Nanobody variants against a bacterial ABM domain-containing protein

Our target was a bacterial ABM domain-containing protein, with this sequence: MAEITEIFVLKMKDPARADAIRERAREDFTQLEGVTSWKTYVTTNPDRPTLFAEIYTFPNHETAKKVTPQFGERELTKAFVDEIEEFVVGQYFTEYVSTERR

The starting binder was a 123-residue nanobody: QVQLQESGGGLVQPGGSLRLSCAASGFTKDFYRMSWVRQAPGEGREWVSDIIWNPGAKFYADSVKGRFTIARDNVKNTLYLLMDSLKSDDTAVYYCARGDISSIEELSGYDHWGQGTQVTVSS

Predicted starting complex, target first:
Amino acid sequence: MAEITEIFVLKMKDPARADAIRERAREDFTQLEGVTSWKTYVTTNPDRPTLFAEIYTFPNHETAKKVTPQFGERELTKAFVDEIEEFVVGQYFTEYVSTERR
Amino acid sequence: QVQLQESGGGLVQPGGSLRLSCAASGFTKDFYRMSWVRQAPGEGREWVSDIIWNPGAKFYADSVKGRFTIARDNVKNTLYLLMDSLKSDDTAVYYCARGDISSIEELSGYDHWGQGTQVTVSS
Repeated sequence: MAEITEIFVLKMKDPARADAIRERAREDFTQLEGVTSWKTYVTTNPDRPTLFAEIYTFPNHETAKKVTPQFGERELTKAFVDEIEEFVVGQYFTEYVSTERR
Repeated sequence: QVQLQESGGGLVQPGGSLRLSCAASGFTKDFYRMSWVRQAPGEGREWVSDIIWNPGAKFYADSVKGRFTIARDNVKNTLYLLMDSLKSDDTAVYYCARGDISSIEELSGYDHWGQGTQVTVSS
């Protein structure tokens, strides 16, 4: 079973407040069994200062589907969800491997 | 296919409360938005509330904020709308609908609709 990457592109209500909450929420969520990592990126577009990418990894699709519902239920990660103004993208991804070079 | 069935509508007095349910069945995407949309007689459809199914983010129209609560039950695949402090202006057919996780600016962005449940607020 292949590693799953969950990618959200989000608009934050207040990036500074979101960042304070995220720092604690990341520690809490990444301690759960089946959560491999959580990385955060901000756009370089100066016209979109509230646009972020939140990228999570899990060992497989089944684990991702089992664990990610907890994000909206745990105190700290629920607080982070409350800082989201808008969902722009949300999807599970897996590594694309070309078969023509194998 | 996905099917959506609303229930829980009825007649209530102003200031009363109701809980609407929307049972979902069939194949479900990993990421989607569920919404309540209402239509009063002779009027267009009006967005009421959204929930992003995973991770559960909730959004409300200004006209219902503080009075209505959207909720989900992941085990039963059921969407709820808890309506408190009902007013005559809330009288409408209430629909549940499913759409893409991205923001939906137009009603054409919903890919599945229920058949609706009537809510009537009358003294």

The site lay across the target's strands, at E6, F8 and the stretch from E85 to Y92, with helical residues such as T68, F71 and V81 alongside. In the nanobody's CDR1, F31 sat among the strand residues, while D30 reached the target's H61, K65 and Y92. From CDR2, I52, P55, A57 and F59 gathered around target F87, joined by I101 from CDR3, and N54 hydrogen-bonded to target T68. Numbering is sequential along each chain, with no antibody scheme.

Nothing here was measured: the complexes were predicted, and every effect on binding was computed from those models. Each mutant was built on the current lead, the best design up to that point, and compared with it.

1. We began with E105R, in CDR3, where the glutamate had no stable contact with the target. The mutant ranked higher and became the current lead. The arginine found no lasting partner either, so contacts did not explain the gain. The site was rich in glutamates, and trading a negative charge for a positive one may have helped from a distance.

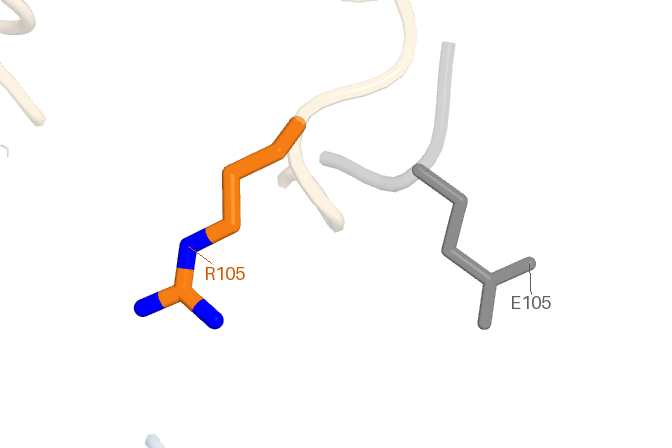
E105R, with the old side chain gray and the new one orange; target residues, blue in close-ups, are too distant to appear here. These views use one predicted model apiece and draw its polar contacts as dashes; only those that persist from model to model count as bonds in the text.

2. Next came F31Y, in CDR1. The phenylalanine had rested against the target's E6, F8, G90, Q91 and Y92. This mutant was expected to be a weaker binder, so F31 stayed. Tyrosine hydrogen-bonded to E6 and still touched F8 and Y92, but lost G90 and Q91. Perhaps the new bond did not repay the cost of taking a hydroxyl out of water.

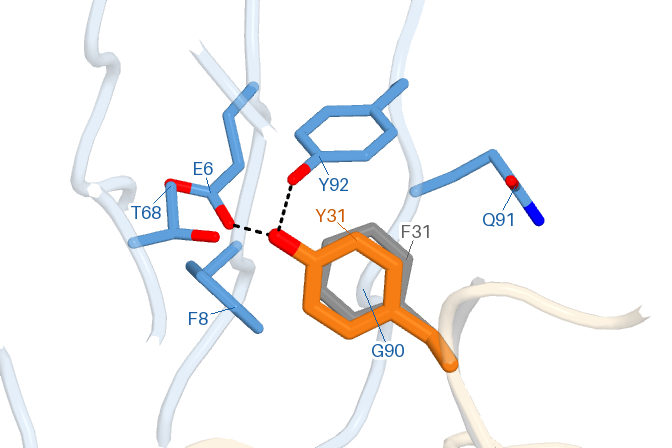
F31Y among target residues E6, F8, T68, G90, Q91 and Y92.

3. K29D/K58T replaced a lysine in CDR1 and another in CDR2, neither in regular contact with the target. The pair ranked higher, and both swaps were carried forward. D29 just grazed target Q91, and T58 stayed free. Elsewhere, binder N54 gained a hydrogen bond to target E6, while binder D30 came away from Y92. The benefit may have come indirectly, through how the loops settled, and neither swap could be credited alone.

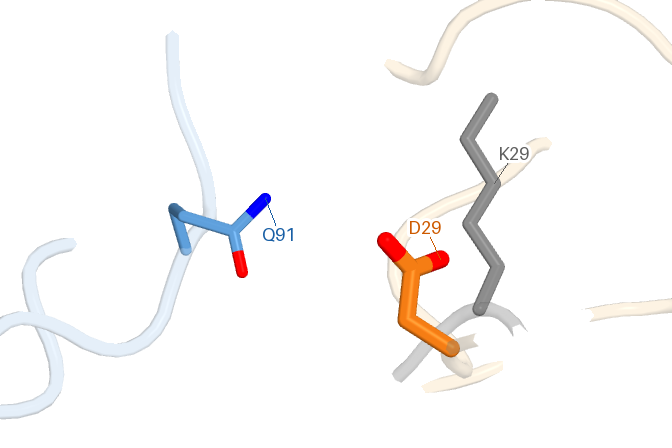
K29D beside target residue Q91.

4. With N54R/I101T we moved into the interface. N54 had supplied that bond to target E6, and I101 had leaned on target F87 and G90. The mutant ranked far lower and was dropped. R54 formed a salt bridge with E6 and touched F8 and T68, but T101 hardly reached F87. Binder R105 gained a bond to the backbone of target E85, and binder S102 left target V88. Lost nonpolar contact plausibly outweighed the new polar bonds, though this mutant could not separate the swaps.

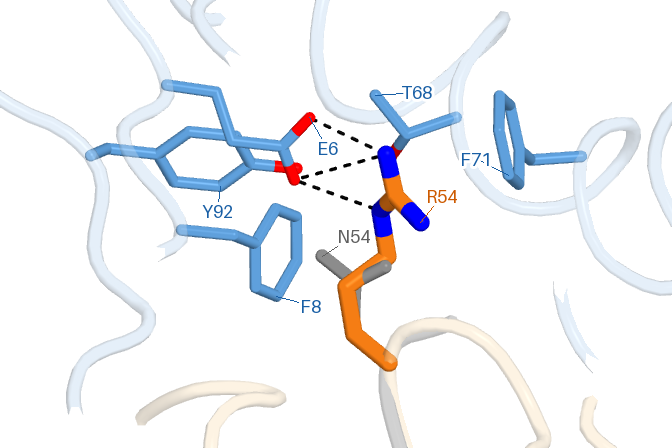
N54R with target residues E6, F8, T68, F71 and Y92.

5. S102Y put an aromatic ring in CDR3, where a small serine had touched target V88. The prediction was for a weaker binder, and the serine was kept. Yet tyrosine lay against target V88 and V89 and hydrogen-bonded to the backbone of G90. Those added contacts did not account for the drop; fitting the ring in may have strained the loop.

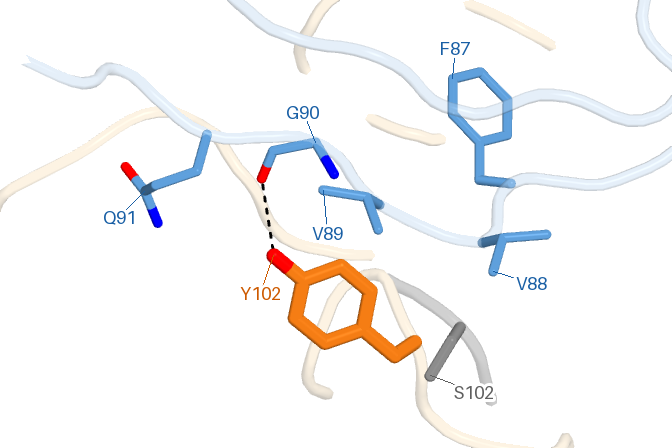
S102Y along the target stretch from F87 to Q91.

6. S102I replaced the same serine, next to target V88, with a branched, nonpolar side chain. It ranked far lower, leaving the current lead in place. The nanobody could not be placed reliably on the target, so there were no new contacts to interpret. Branching near the backbone might have disturbed CDR3. Size alone seemed an unlikely cause, since the larger tyrosine had cost less.

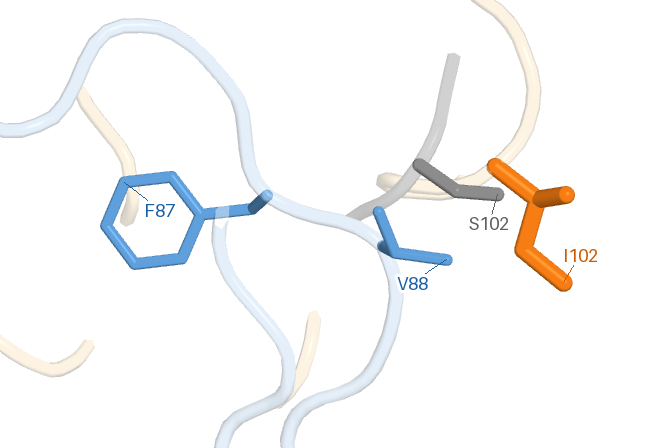
S102I laid onto the earlier design's pose, near target F87 and V88.

7. Then came N54D/S102T, changing the asparagine bonded to target E6 and the serine beside target V88. This mutant ranked lower and was set aside. T102 still touched V88. D54 hydrogen-bonded to target T68, but also brought a negative charge close to E6. Repulsion between the carboxylates was a reasonable suspect, although the threonine, branched like isoleucine, could have contributed.

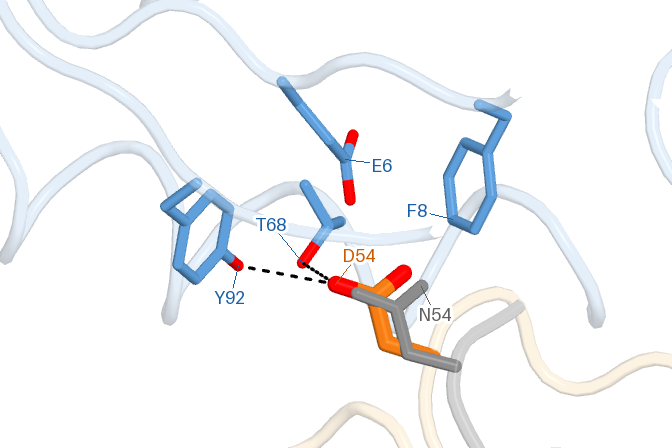
N54D with target residues E6, F8, T68 and Y92.

8. I101T was now made on its own, at the CDR3 isoleucine that met target F87 and G90. A far weaker binder was expected, and I101 stayed. Threonine only brushed F87, and the losses spread: binder F59 left target E85, and binder S102 left V88. A shorter, more polar side chain probably could not cover this hydrophobic patch. This swap was thus enough for a large drop, which left the effect of N54R in the fourth mutant unresolved.

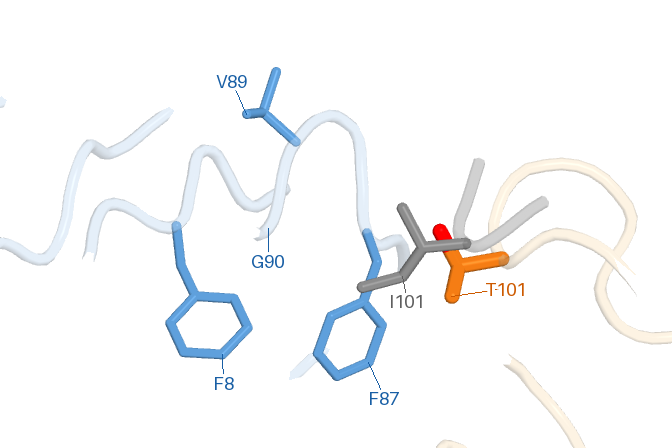
I101T with target residues F8, F87, V89 and G90.

9. F59I took us back to CDR2, where the phenylalanine lay against target E85 and F87. The mutant ranked far below the current lead and was not kept. Isoleucine held no persistent contact with the target. Being hydrophobic was apparently not enough here; the position seemed to need the reach and flat face of the ring.

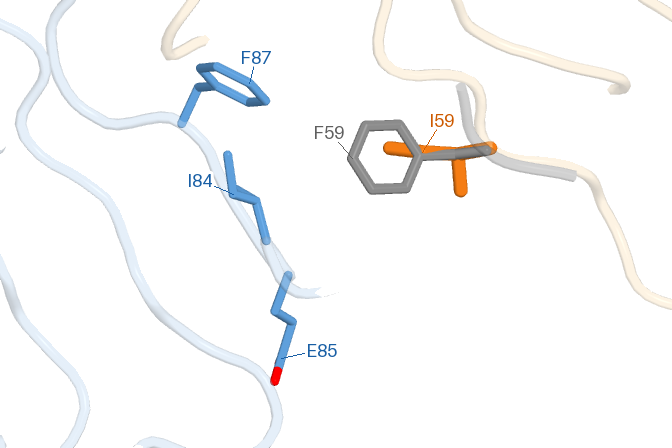
F59I near target residues I84, E85 and F87.

10. P55A changed the CDR2 proline, which in the current lead nestled against target F8, V81 and F87. It ranked lower, so proline remained. Alanine traded those contacts for a bond between its backbone and that of target G72. Binder N54 lost its bond to E6, although binder D30 regained Y92 and R105 bonded to the backbone of target E85. The proline ring likely both filled a nonpolar hollow and held the loop in shape.

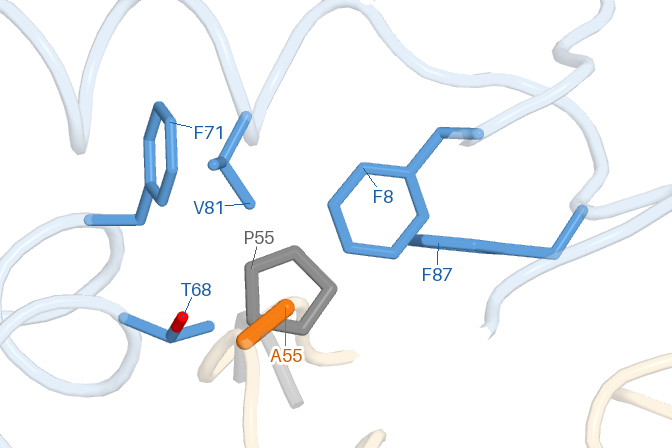
P55A with target residues F8, T68, F71, V81 and F87.

11. E106K reversed a charge in CDR3, at a glutamate with no consistent target partner. This mutant was expected to be a stronger binder and took over as the current lead. The lysine itself made no stable contact, but its neighbor R105 now formed a salt bridge with target E85 and a hydrogen bond to its backbone. Binder I101 gained target V89, while F59 let go of E85 and S102 of V88. Removing an adjacent negative charge may have freed R105 to engage the acidic target.

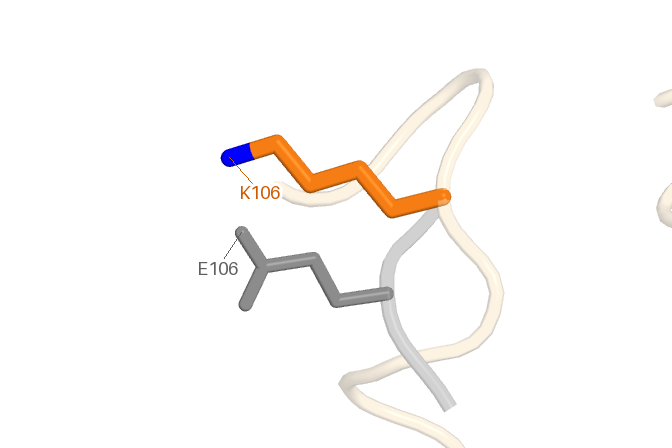
E106K, with no target residue near enough to be drawn.

12. N54F exchanged the CDR2 amide that hydrogen-bonded to target E6 for an aromatic ring. The result ranked lower, and N54 was retained. Phenylalanine touched target P69 instead, and binder P55 slipped off F8. There were gains too, with binder D30 reaching target K65 and Y92, and I101 reaching G90. They apparently did not make up for the lost bond to E6 and the looser seating of the proline.

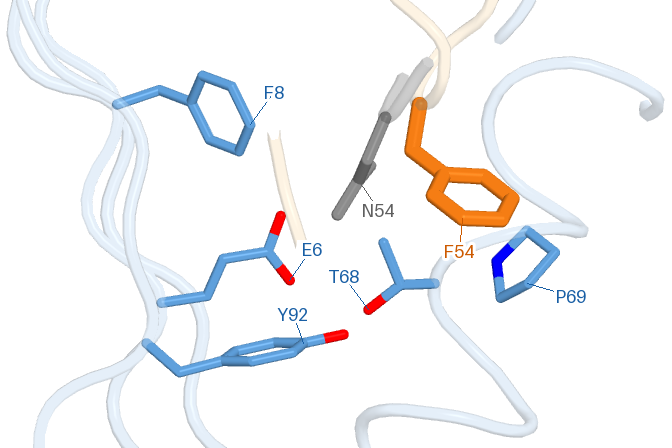
N54F with target residues E6, F8, T68, P69 and Y92.

13. F31Y was made again, now on the updated lead, where F31 still touched target E6, F8, G90, Q91 and Y92. Once more a weaker binder was expected, and the swap was discarded. This time tyrosine preserved all those contacts and added its hydrogen bond to E6. Lost contacts therefore could not explain the result, which strengthened the suspicion that burying the hydroxyl was itself costly.

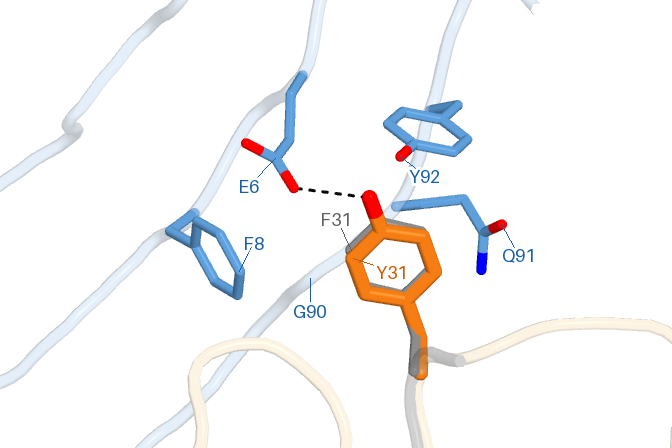
F31Y with target residues E6, F8, G90, Q91 and Y92.

14. F31N placed a small polar amide where the ring had spanned target E6, F8 and G90 through Y92. It ranked lower and went no further. Asparagine hydrogen-bonded to the backbone of G90 but gave up the ring's packing, even as binder D30 picked up Y92 and I101 picked up G90. A hydrogen bond seemed a poor substitute for covering that surface.

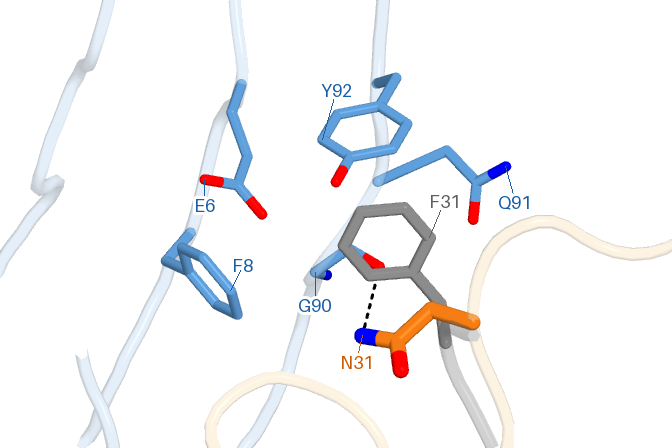
N31 of the F31N mutant, with target E6, F8, G90, Q91 and Y92.

15. F31L offered the same target patch, E6, F8 and G90 through Y92, an aliphatic side chain in place of the ring. The mutant ranked lower, so phenylalanine stayed. Leucine kept most of the packing but missed E6. Binder N54 switched its bond from target E6 to T68, P55 lost F8 and I101 lost V89, while D30 gained a bond to Y92. Leucine probably filled the space less completely, letting the surrounding loops shift.

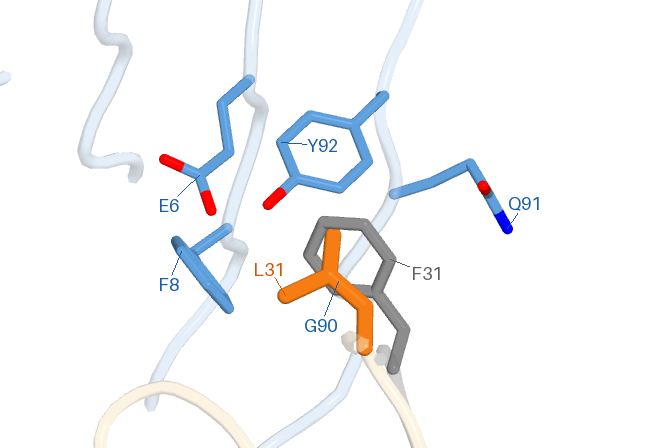
F31L beside target residues E6, F8, G90, Q91 and Y92.

16. I101T/R105F altered CDR3 at the isoleucine resting on target F87 and V89, and at the arginine bonded to the side chain and backbone of target E85. The mutant was expected to be a far weaker binder, and neither swap was adopted. No trustworthy arrangement of the complex emerged. Presumably both the hydrophobic contact and the salt bridge suffered, but I101T alone had already been very costly on an earlier lead, so the share of R105F remained unknown.

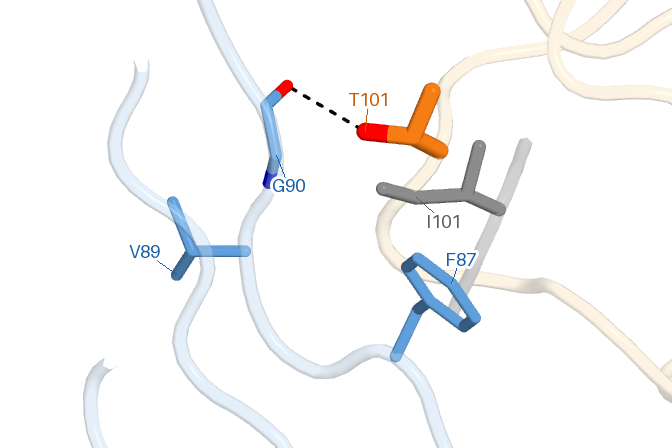
I101T with target residues F87, V89 and G90.

The best design overall was therefore the eleventh mutant, which carried K29D/K58T/E105R/E106K. It ranked far higher than the start, and its interface was predicted with confidence.

Here is its sequence: QVQLQESGGGLVQPGGSLRLSCAASGFTDDFYRMSWVRQAPGEGREWVSDIIWNPGATFYADSVKGRFTIARDNVKNTLYLLMDSLKSDDTAVYYCARGDISSIRKLSGYDHWGQGTQVTVSS

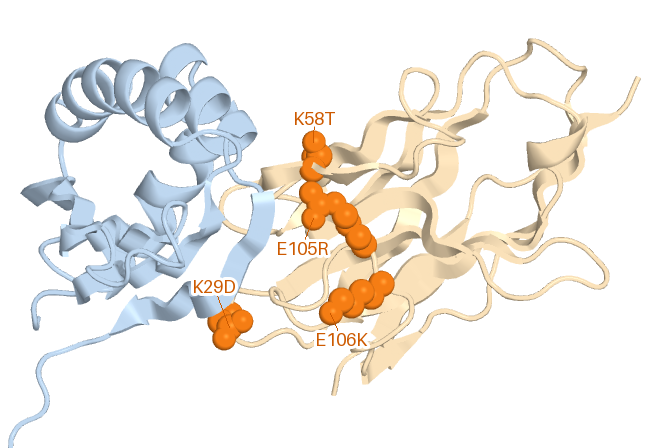
The whole final complex, with the target pale blue, the binder pale orange and the side chains that differ from the start as orange spheres.

So what did this target want from a binder? The predictions favored a nonpolar cluster around target F87: an aromatic ring at binder position 59, proline at 55 and isoleucine at 101, supported by I52 and A57, which were never varied. Over target F8 and G90 through Y92, they preferred phenylalanine at binder position 31 to tyrosine, leucine or asparagine. For polar contacts, they favored a neutral amide at 54 facing target E6, and arginine at 105 facing target E85, with lysine beside it at 106. The preference for positive charge seemed local to CDR3, since the paired swap that removed lysines from the other loops also ranked higher.

The predictions argued most strongly against threonine at binder position 101, and against isoleucine at 59 or 102. Serine fared best at 102, and an acid near target E6 looked unwise, though it was never tested alone. Extra contacts were no guarantee of a higher rank. Every retained swap fell at a position that had lacked stable target contact, so the favored approach was to preserve the closely fitted core and adjust the charges around it.